Changing a nanobody against an ABC transporter domain-containing protein

Target, an ABC transporter domain-containing protein: MTPPELRVENVTLRFGGIRALDDVSFTVGSGSLHALIGPNGAGKSSCFNVISGLYRANTGSVRLGDTVLSGLPPHRLARLGVGRSFQNAALSPGSTVLDNVMLGRHALTKGGFLACGLRLPWTVRAERRHSARVREICDFLGIGGLVDLPVGALPYGAVKRVDLARALAVEPVLLLLDEPAAGMNATETAELAGTIRDVRDELGISILLVEHDMGLVMGIADRVTVLDFGKRIADGTPAEVQSDPDVIRAYLGTEATA

Starting nanobody, numbered sequentially along the chain: QLQLVESGGGLVQAGGSLRLSCTASGRPVILGWFRQGPGKEREFVASISFSGRTTYYADSVKGRFTISRDNAKNTLYLQMNSLKSEDTAVYYCAKARGSFGADEAPEEEEYDVWGKGTRVTVSS

Predicted structure:
Amino acid sequence: MTPPELRVENVTLRFGGIRALDDVSFTVGSGSLHALIGPNGAGKSSCFNVISGLYRANTGSVRLGDTVLSGLPPHRLARLGVGRSFQNAALSPGSTVLDNVMLGRHALTKGGFLACGLRLPWTVRAERRHSARVREICDFLGIGGLVDLPVGALPYGAVKRVDLARALAVEPVLLLLDEPAAGMNATETAELAGTIRDVRDELGISILLVEHDMGLVMGIADRVTVLDFGKRIADGTPAEVQSDPDVIRAYLGTEATA
Amino acid sequence: QLQLVESGGGLVQAGGSLRLSCTASGRPVILGWFRQGPGKEREFVASISFSGRTTYYADSVKGRFTISRDNAKNTLYLQMNSLKSEDTAVYYCAKARGSFGADEAPEEEEYDVWGKGTRVTVSS
């Protein structure tokens, strides 16, 4: 099944008098690993939050295929197949890995009020199917041996993989990742990057990756959009973006401020 | 792109055993074995999930064949015991598109990467 494109079209976002995004447009192609990068303060987080339903854009739209996402709350996006990481999100440290990841599947739980309250057979079968799928996801991410441990007992790198597992538990057509390698050393970053590429390749899903570090992005992204001061300043392949004078200037900054 | 390379085929007498291997160049989630006998259509033999917890077998091979995988070596195995002349075929390793785990074996149309095959001949 071919995943739908994500289209961000002429998105403007203001906080009071401050324009966090200024007429931003780009497309995450079907099955593409797309990176959104830029210097600190460039609008990456604002753009991510508009796409994920946390912020409502003042103008413009966000579409997943034929479906308009802009204006929908985050829980509706999960039902449409949008999975997201929750940087600094409350994983419950006293709960097991399995329990934390299963929260991502609650949006997929069918049965409604009456069926769930009555413990009907299809609700029970769905829970068993969800648990089996979560265990496979955890094994794929290298944390299958940890599923019965409390999250609070895990090293930092494993906690980040639990967060990724929870985002994948939605069984998404579009996966949104917000700085998934933050706080990792170079070896951990390379391993996670390879895992993210394997996820795209094996599931055939689209991924939007927000990162600060161009080095990670150059190794795995198919396309890159660069923001600076809330505006798109480049959109292309990693090689095109890396050599773009406007991109180089935005990251170096010091030559422009002198 | 993912590549699948089978090995371990050969000539074996009826009642004997043979172990096929398939080495993958990546980390495929769902792997399976198919076979095509002389003058027959290709048929499903077995499949296995990434963890190895979920396996499926064609009725014709249940109890005689065992699918397994070693993710550290990116290798899929098919242990074939109590071989019959009807097992004579070219055996193909294949990777299914799609999801983590399933309630049932993937349909043949869901397999999108195929090996070149390894020949197994069972003599009487």
């Amino acid at each position: 099944m071919t995943p739908p494109e994500l289209r961000v079209e002429n998105v403007t976002l203001r906080f009071g008098g401050i324009r966090a995004l200024d007429d931003v447009s780009f497309t995450v192609g079907s099955g593409s690993l797309h990176a959104l990068i830029g210097p600190n303060g460039a609008g990456k987080s604002s753009c991510f939050n508009v796409i994920s339903g946390l912020y409502r854009a003042n103008t413009g739209s966000v579409r997943l295929g034929d479906t308009v996402l802009s204006g929908l709350p985050p829980h509706r996006l999960a039902r449409l197949g949008v999975g997201r990481s929750f940087q600094n999100a409350a994983l419950s440290p006293g709960s097991t890995v399995l329990d934390n990841v299963m929260l991502g599947r609650h949006a997929l739980t069918k049965g409604g009020f009456l069926a769930c309250g009555l413990r009907l057979p299809w609700t029970v079968r769905a829970e068993r199917r969800h648990s089996a799928r979560v265990r496979e996801i955890c094994d794929f991410l290298g944390i299958g041996g940890l599923v019965d441990l409390p999250v609070g007992a895990l090293p930092y790198g494993a906690v980040k993989r639990v967060d990724l597992a929870r985002a994948l538990a939605v069984e998404p057509v579009l996966l949104l990742l917000d700085e998934p390698a933050a706080g990792m050393n170079a070896t951990e970053t390379a391993e996670l990057a390879g895992t993210i590429r394997d996820v795209r390749d094996e599931l055939g899903i689209s991924i939007l990756l927000v990162e600060h570090d161009m080095g990670l992005v150059m190794g795995i992204a198919d396309r890159v959009t660069v923001l600076d001061f809330g505006k798109r300043i480049a959109d292309g392949t990693p090689a095109e973006v890396q050599s773009d004078p406007d991109v180089i200037r935005a990251y170096l900054g010091t030559e422009a401020t002198a | 792109q993912l590549q699948l390379v089978e090995s371990g085929g050969g000539l074996v007498q009826a009642g004997g055993s043979l172990r096929l291997s398939c080495t993958a160049s990546g980390r495929p989630v769902i792997l399976g074995w198919f076979r095509q006998g002389p003058g027959k259509e290709r048929e499903f033999v077995a499949s296995i999930s990434f963890s190895g917890r979920t396996t499926y077998y064609a009725d014709s091979v249940k109890g005689r064949f065992t699918i397994s995988r070693d993710n550290a070596k990116n290798t899929l195995y098919l242990q074939m015991n109590s071989l019959k002349s009807e097992d004579t075929a070219v055996y193909y390793c294949a990777k299914a598109r799609g999801s983590f785990g399933a309630d049932e074996a993937p349909e043949e149309e869901e397999y999108d990467v195929w090996g070149k095959g390894t020949r197994v001949t069972v003599s009487s």

All structures and binding outcomes here are computed predictions, and none has been measured.

1. The binder's R27 forms a salt bridge with target D198, rests against F140 and hydrogen-bonds to its backbone. Binder S51 hydrogen-bonds to target E136 through backbone and side chain, and touches D139. What is the predicted binding verdict on R27V with S51R? Unfavorable: much weaker binding. The variant cannot be placed reliably, perhaps because valine loses the salt bridge and arginine crowds serine's site. The starting design remains the current lead.

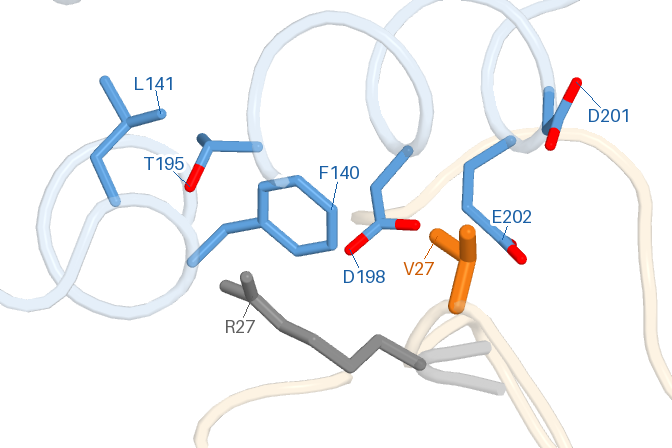
R27V overlaid on the earlier pose near target F140 and D198, with the old side chain gray, the new one orange and target residues blue. Each close-up shows one of several predicted models, with close polar atoms joined by dashes; the discussion ignores those that don't recur across predictions.

2. Are R27F and S51N, which replace the same partners of target D198 and E136, harmful or helpful to the modelled complex? Very harmful, so both are dropped. No dependable arrangement emerges. Phenylalanine has no charge, and asparagine may not reproduce serine's hydrogen-bond geometry.

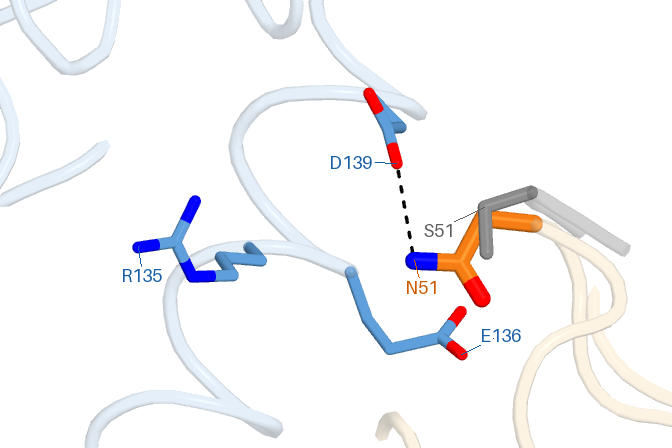
S51N beside target R135, E136 and D139.

3. Binder S51 bonds to target E136, while binder A102 only grazes target R133. Does predicted binding go up, go down or stay flat after S51Y with A102E? Far down, and the current lead stands. The new contacts are uncertain, but tyrosine may be too bulky for serine's place.

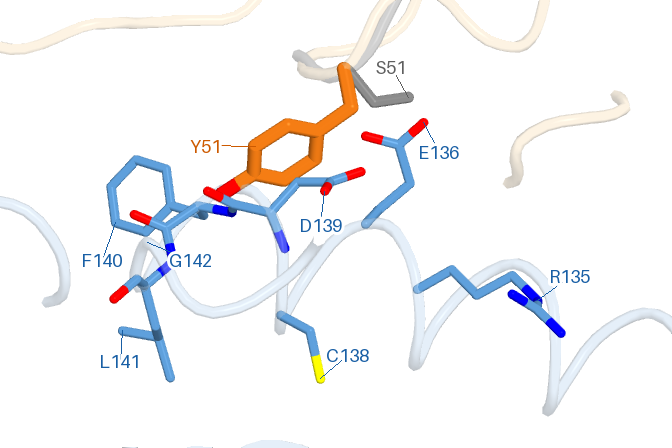
S51Y overlaid on the earlier pose near target R135, E136 and D139.

4. Binder R27 and F50 both lie against target F140, and F50 also touches D139 and makes a backbone hydrogen bond to E136. Should we expect R27S with F50N to leave binding intact, or alter it? Alter it, much for the worse in the prediction, so neither is kept. The binder finds no convincing position, plausibly because small polar residues cover F140 poorly.

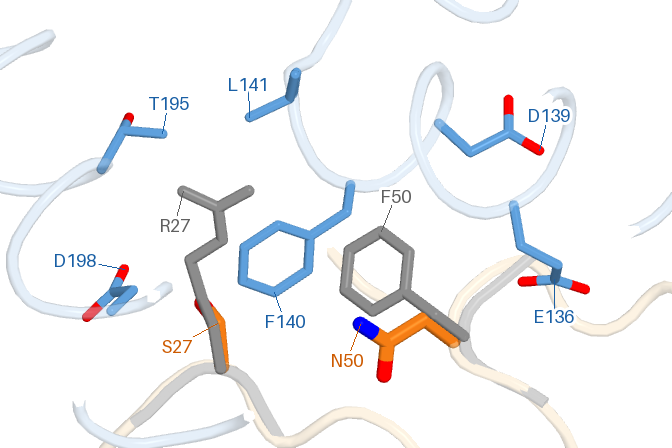
R27S and F50N overlaid on the earlier pose near target D139, F140 and D198.

5. Binder V29 touches target F140 and E202, with a backbone hydrogen bond to the latter, while binder L31 has no consistent target contact. What is the verdict on V29G with L31M? Unfavorable: weaker predicted binding, and the pair is discarded. G29 keeps the hydrogen bond but loses the packing, and binder F100 loses its backbone bond to target R133. The missing valine side chain is the likelier cause, though this round does not isolate it.

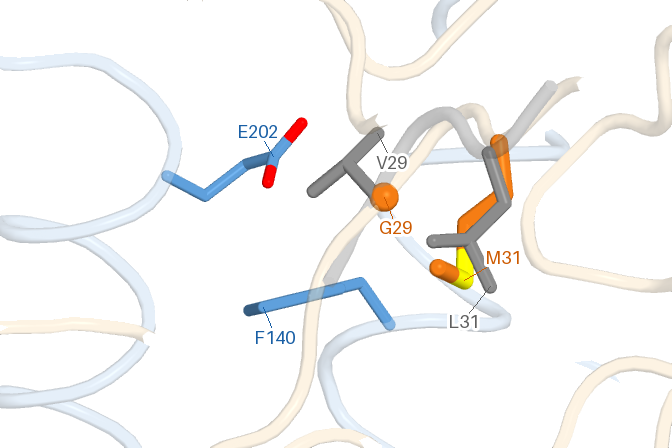
V29G and L31M with target F140 and E202.

6. Does V29A with S51H, altering the valine against target F140 and the serine bonded to target E136, help or harm the modelled complex? It harms it greatly, leaving the current lead in place. There is no trustworthy structure to inspect, but alanine may fill too little space and histidine too much.

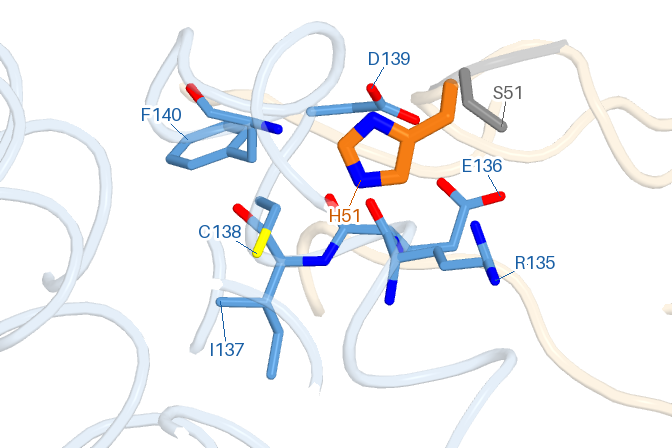
S51H overlaid on the earlier pose near target E136, D139 and F140.

7. Binder K95 lies against target E202 in a salt bridge, and binder S51 bonds to target E136. Up, down or flat: predicted binding after S51L with K95F? Sharply down, and both are set aside. The binder's placement is unresolved. Hydrophobic side chains would probably deprive both glutamates of polar partners.

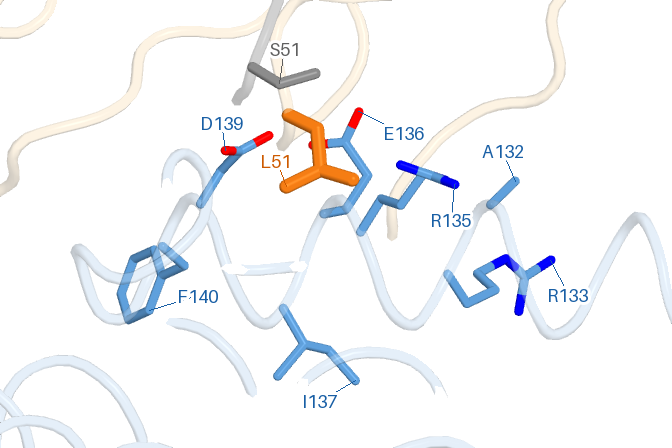
S51L overlaid on the earlier pose near target R135, E136 and D139.

8. Binder S49 hydrogen-bonds to target E136, and binder S99 just brushes target L203. Should S49G with S99I preserve binding or shift it? Shift it, for the worse by the prediction, so neither carries forward. G49 hardly reaches E136, while I99 meets target E171 and L203, and binder V29 also gains contact with L203. The added packing apparently fails to repay the lost hydrogen bond.

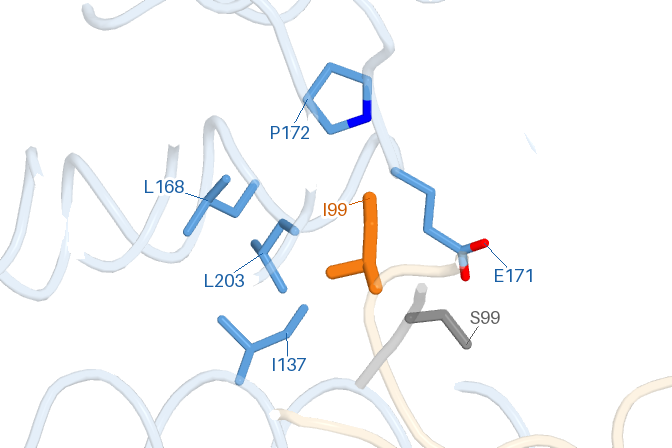
S99I among target I137, L168, E171 and L203.

9. What is the verdict on S51D with K95Y, at the binder positions facing target E136 and E202? Unfavorable: much weaker computed binding, and the current lead holds. No reliable complex results. Aspartate may be repelled by target E136 and D139, and tyrosine cannot replace lysine's charge.

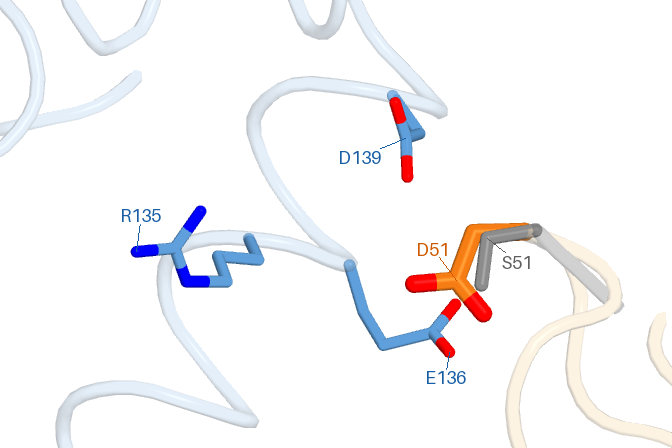
S51D overlaid on the earlier pose near target R135, E136 and D139.

10. Binder F100 nestles among target E136, I137, F140 and L203, with a backbone bond to R133, while binder K95 pairs with target E202. Is K95H with F100E helpful or harmful? Very harmful in the model, so the pair is rejected. The geometry is uncertain, but burying glutamate in a largely hydrophobic patch is probably costly, and histidine is mostly uncharged at neutral pH.

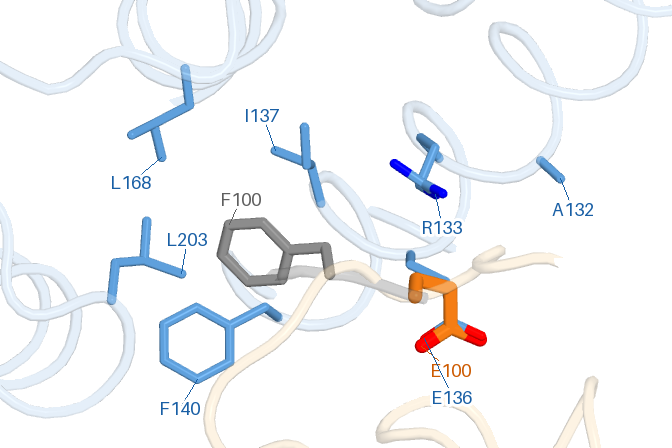
F100E overlaid on the earlier pose near target I137, F140 and L203.

11. The backbone of binder G101 hydrogen-bonds to target R133, and binder S51 sits by target E136 and D139. Does predicted binding rise, fall or hold after S51E with G101L? It falls steeply, and neither is retained. No clear binding mode appears. Glutamate would face two acids, and leucine may disturb a loop shape that glycine permits.

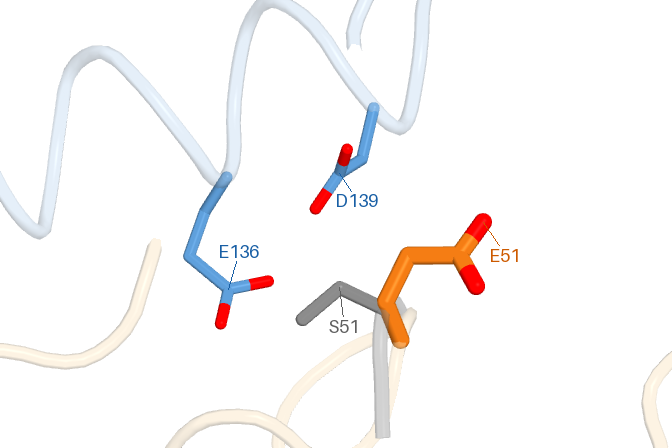
S51E beside target E136 and D139.

12. Binder F50 and S51 both bond to target E136 and touch D139. Should we expect F50W with S51K to leave binding as it is? No, predicted binding becomes much worse, and the current lead stays. The variant has no dependable placement. Although lysine complements the nearby acids, two larger side chains may prevent the backbone's close approach.

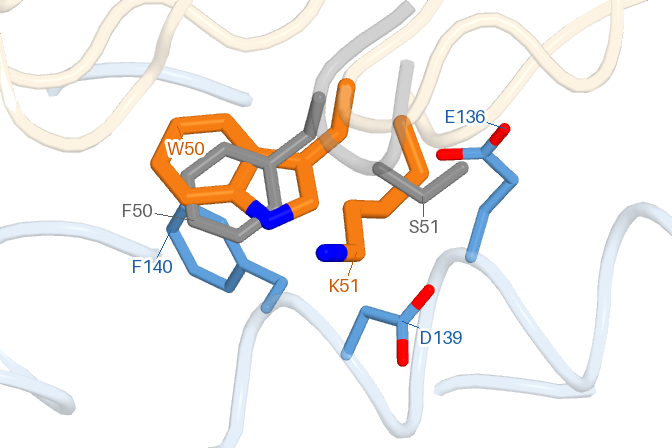
F50W and S51K beside target E136, D139 and F140.

13. Binder R27 pairs with target D198, and binder F100 covers target I137, F140 and L203. What is the verdict on R27E with F100L? Unfavorable: far weaker predicted binding, so both are dropped. Contacts cannot be assigned with confidence. The reversed charge probably repels D198, and leucine may cover the patch less fully than a ring.

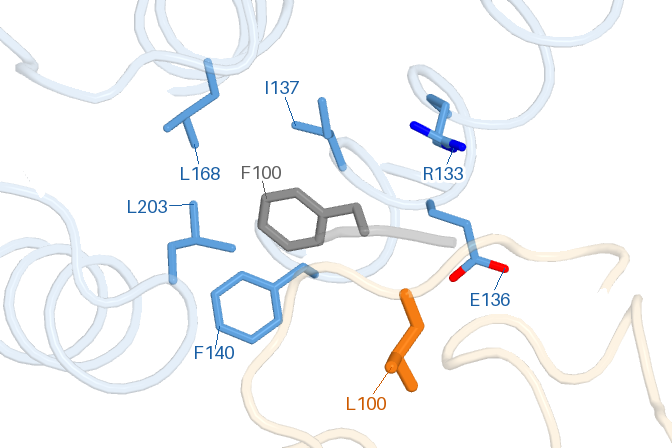
F100L overlaid on the earlier pose near target I137, F140 and L203.

14. Binder F100 and G101 both hold target R133 through their backbones. Does F100L with G101Q harm or help the modelled complex? It harms it severely, and the current lead is unchanged. The binder again lacks a credible position. The lost ring, the lost glycine flexibility or both could be responsible.

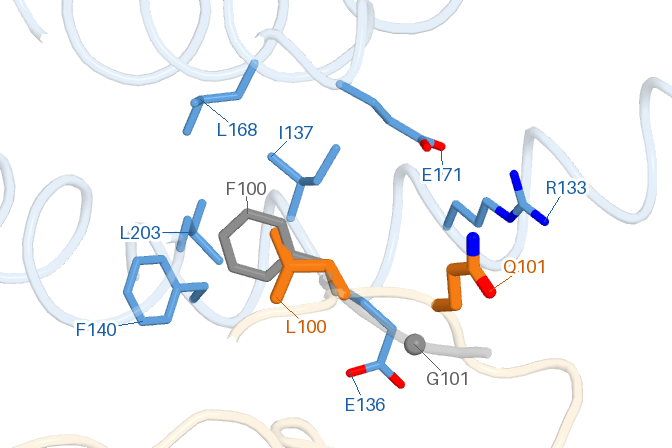
F100L and G101Q near target R133, I137, F140 and L203.

15. Binder L31 makes no lasting target contact, while binder F100 lies on target E136, I137, F140 and L203. Up, down or flat: predicted binding after L31M with F100W? Up, and this variant becomes the current lead. W100 keeps those neighbors and reaches target E171, though its backbone bond to R133 goes. Binder R53 gains a salt bridge to target E136, and M31 still has no steady contact. The broader ring probably fills the patch better, but an indirect contribution from M31 cannot be excluded.

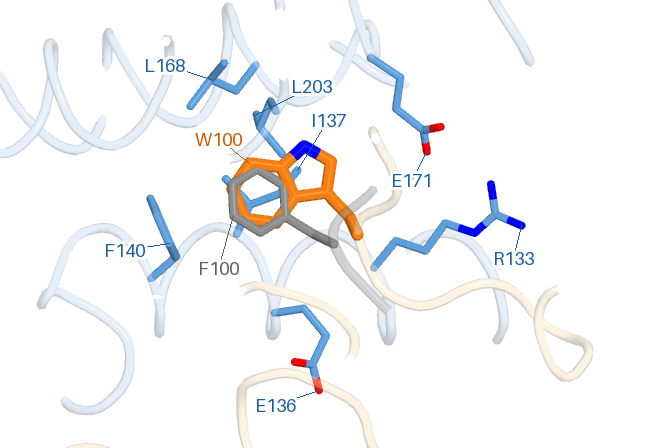
F100W among target E136, I137, F140, E171 and L203.

16. In the current lead, binder G26 grazes target E202, and binder K95 hydrogen-bonds to that residue's backbone. Should we expect G26A with K95R to leave binding intact, or alter it? Alter it, for the better in the prediction, and both are kept. R95 lies against E202 in a salt bridge, while A26 has no consistent contact. Binder V29 regains packing and a backbone bond to E202, binder R27 loses its backbone bond to E202, and binder R97 now bonds to the backbone of target D201. Arginine's reach may suit E202 better, although the two changes are not tested apart.

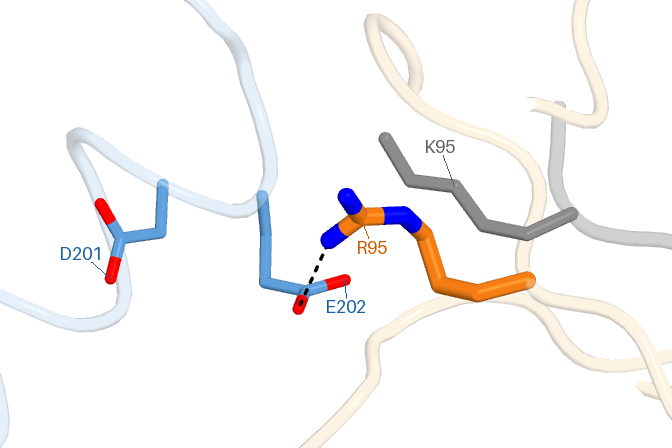
K95R beside target D201 and E202.

The best design overall carries G26A, L31M, K95R and F100W, and is predicted to bind far better than the start, with a confidently modelled interface.

Final nanobody: QLQLVESGGGLVQAGGSLRLSCTASARPVIMGWFRQGPGKEREFVASISFSGRTTYYADSVKGRFTISRDNAKNTLYLQMNSLKSEDTAVYYCARARGSWGADEAPEEEEYDVWGKGTRVTVSS

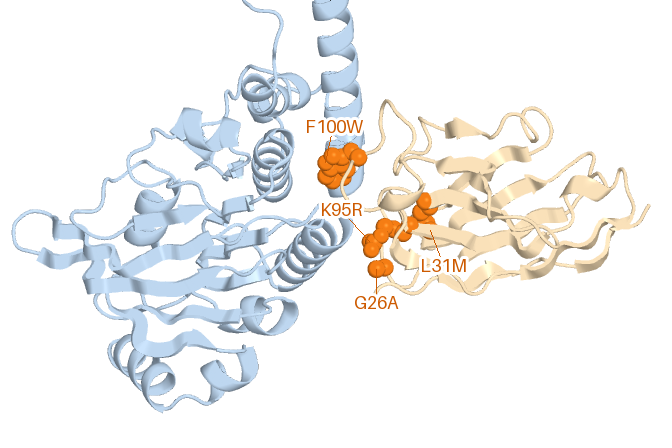
The whole final complex, with the target pale blue, the binder pale orange and side chains that differ from the start as orange spheres.

The predictions favor an aromatic center ringed by complementary charges on this mostly helical site. Binder position 100 suits a large ring, with tryptophan covering target I137, F140 and L203, while binder V29 and F50 add packing against F140. Around them, binder R27 pairs with target D198, R53 with E136 and D139, and R95 with E202. On the basic edge, binder D103 pairs with target R129 and R133, and E104 with R133. Small hydroxyl side chains at binder positions 49 and 51 supply hydrogen bonds to target E136.

The predictions disfavor variants that enlarge binder S51 or G101, trim V29 or S49, replace F50 with asparagine or tryptophan, remove the positive charge at 27 or 95, or put leucine or glutamate at 100. Because every round pairs two changes, each preference is an inference. The most consistent is to keep serine at 51, since every variant that replaces it is predicted to bind far more weakly.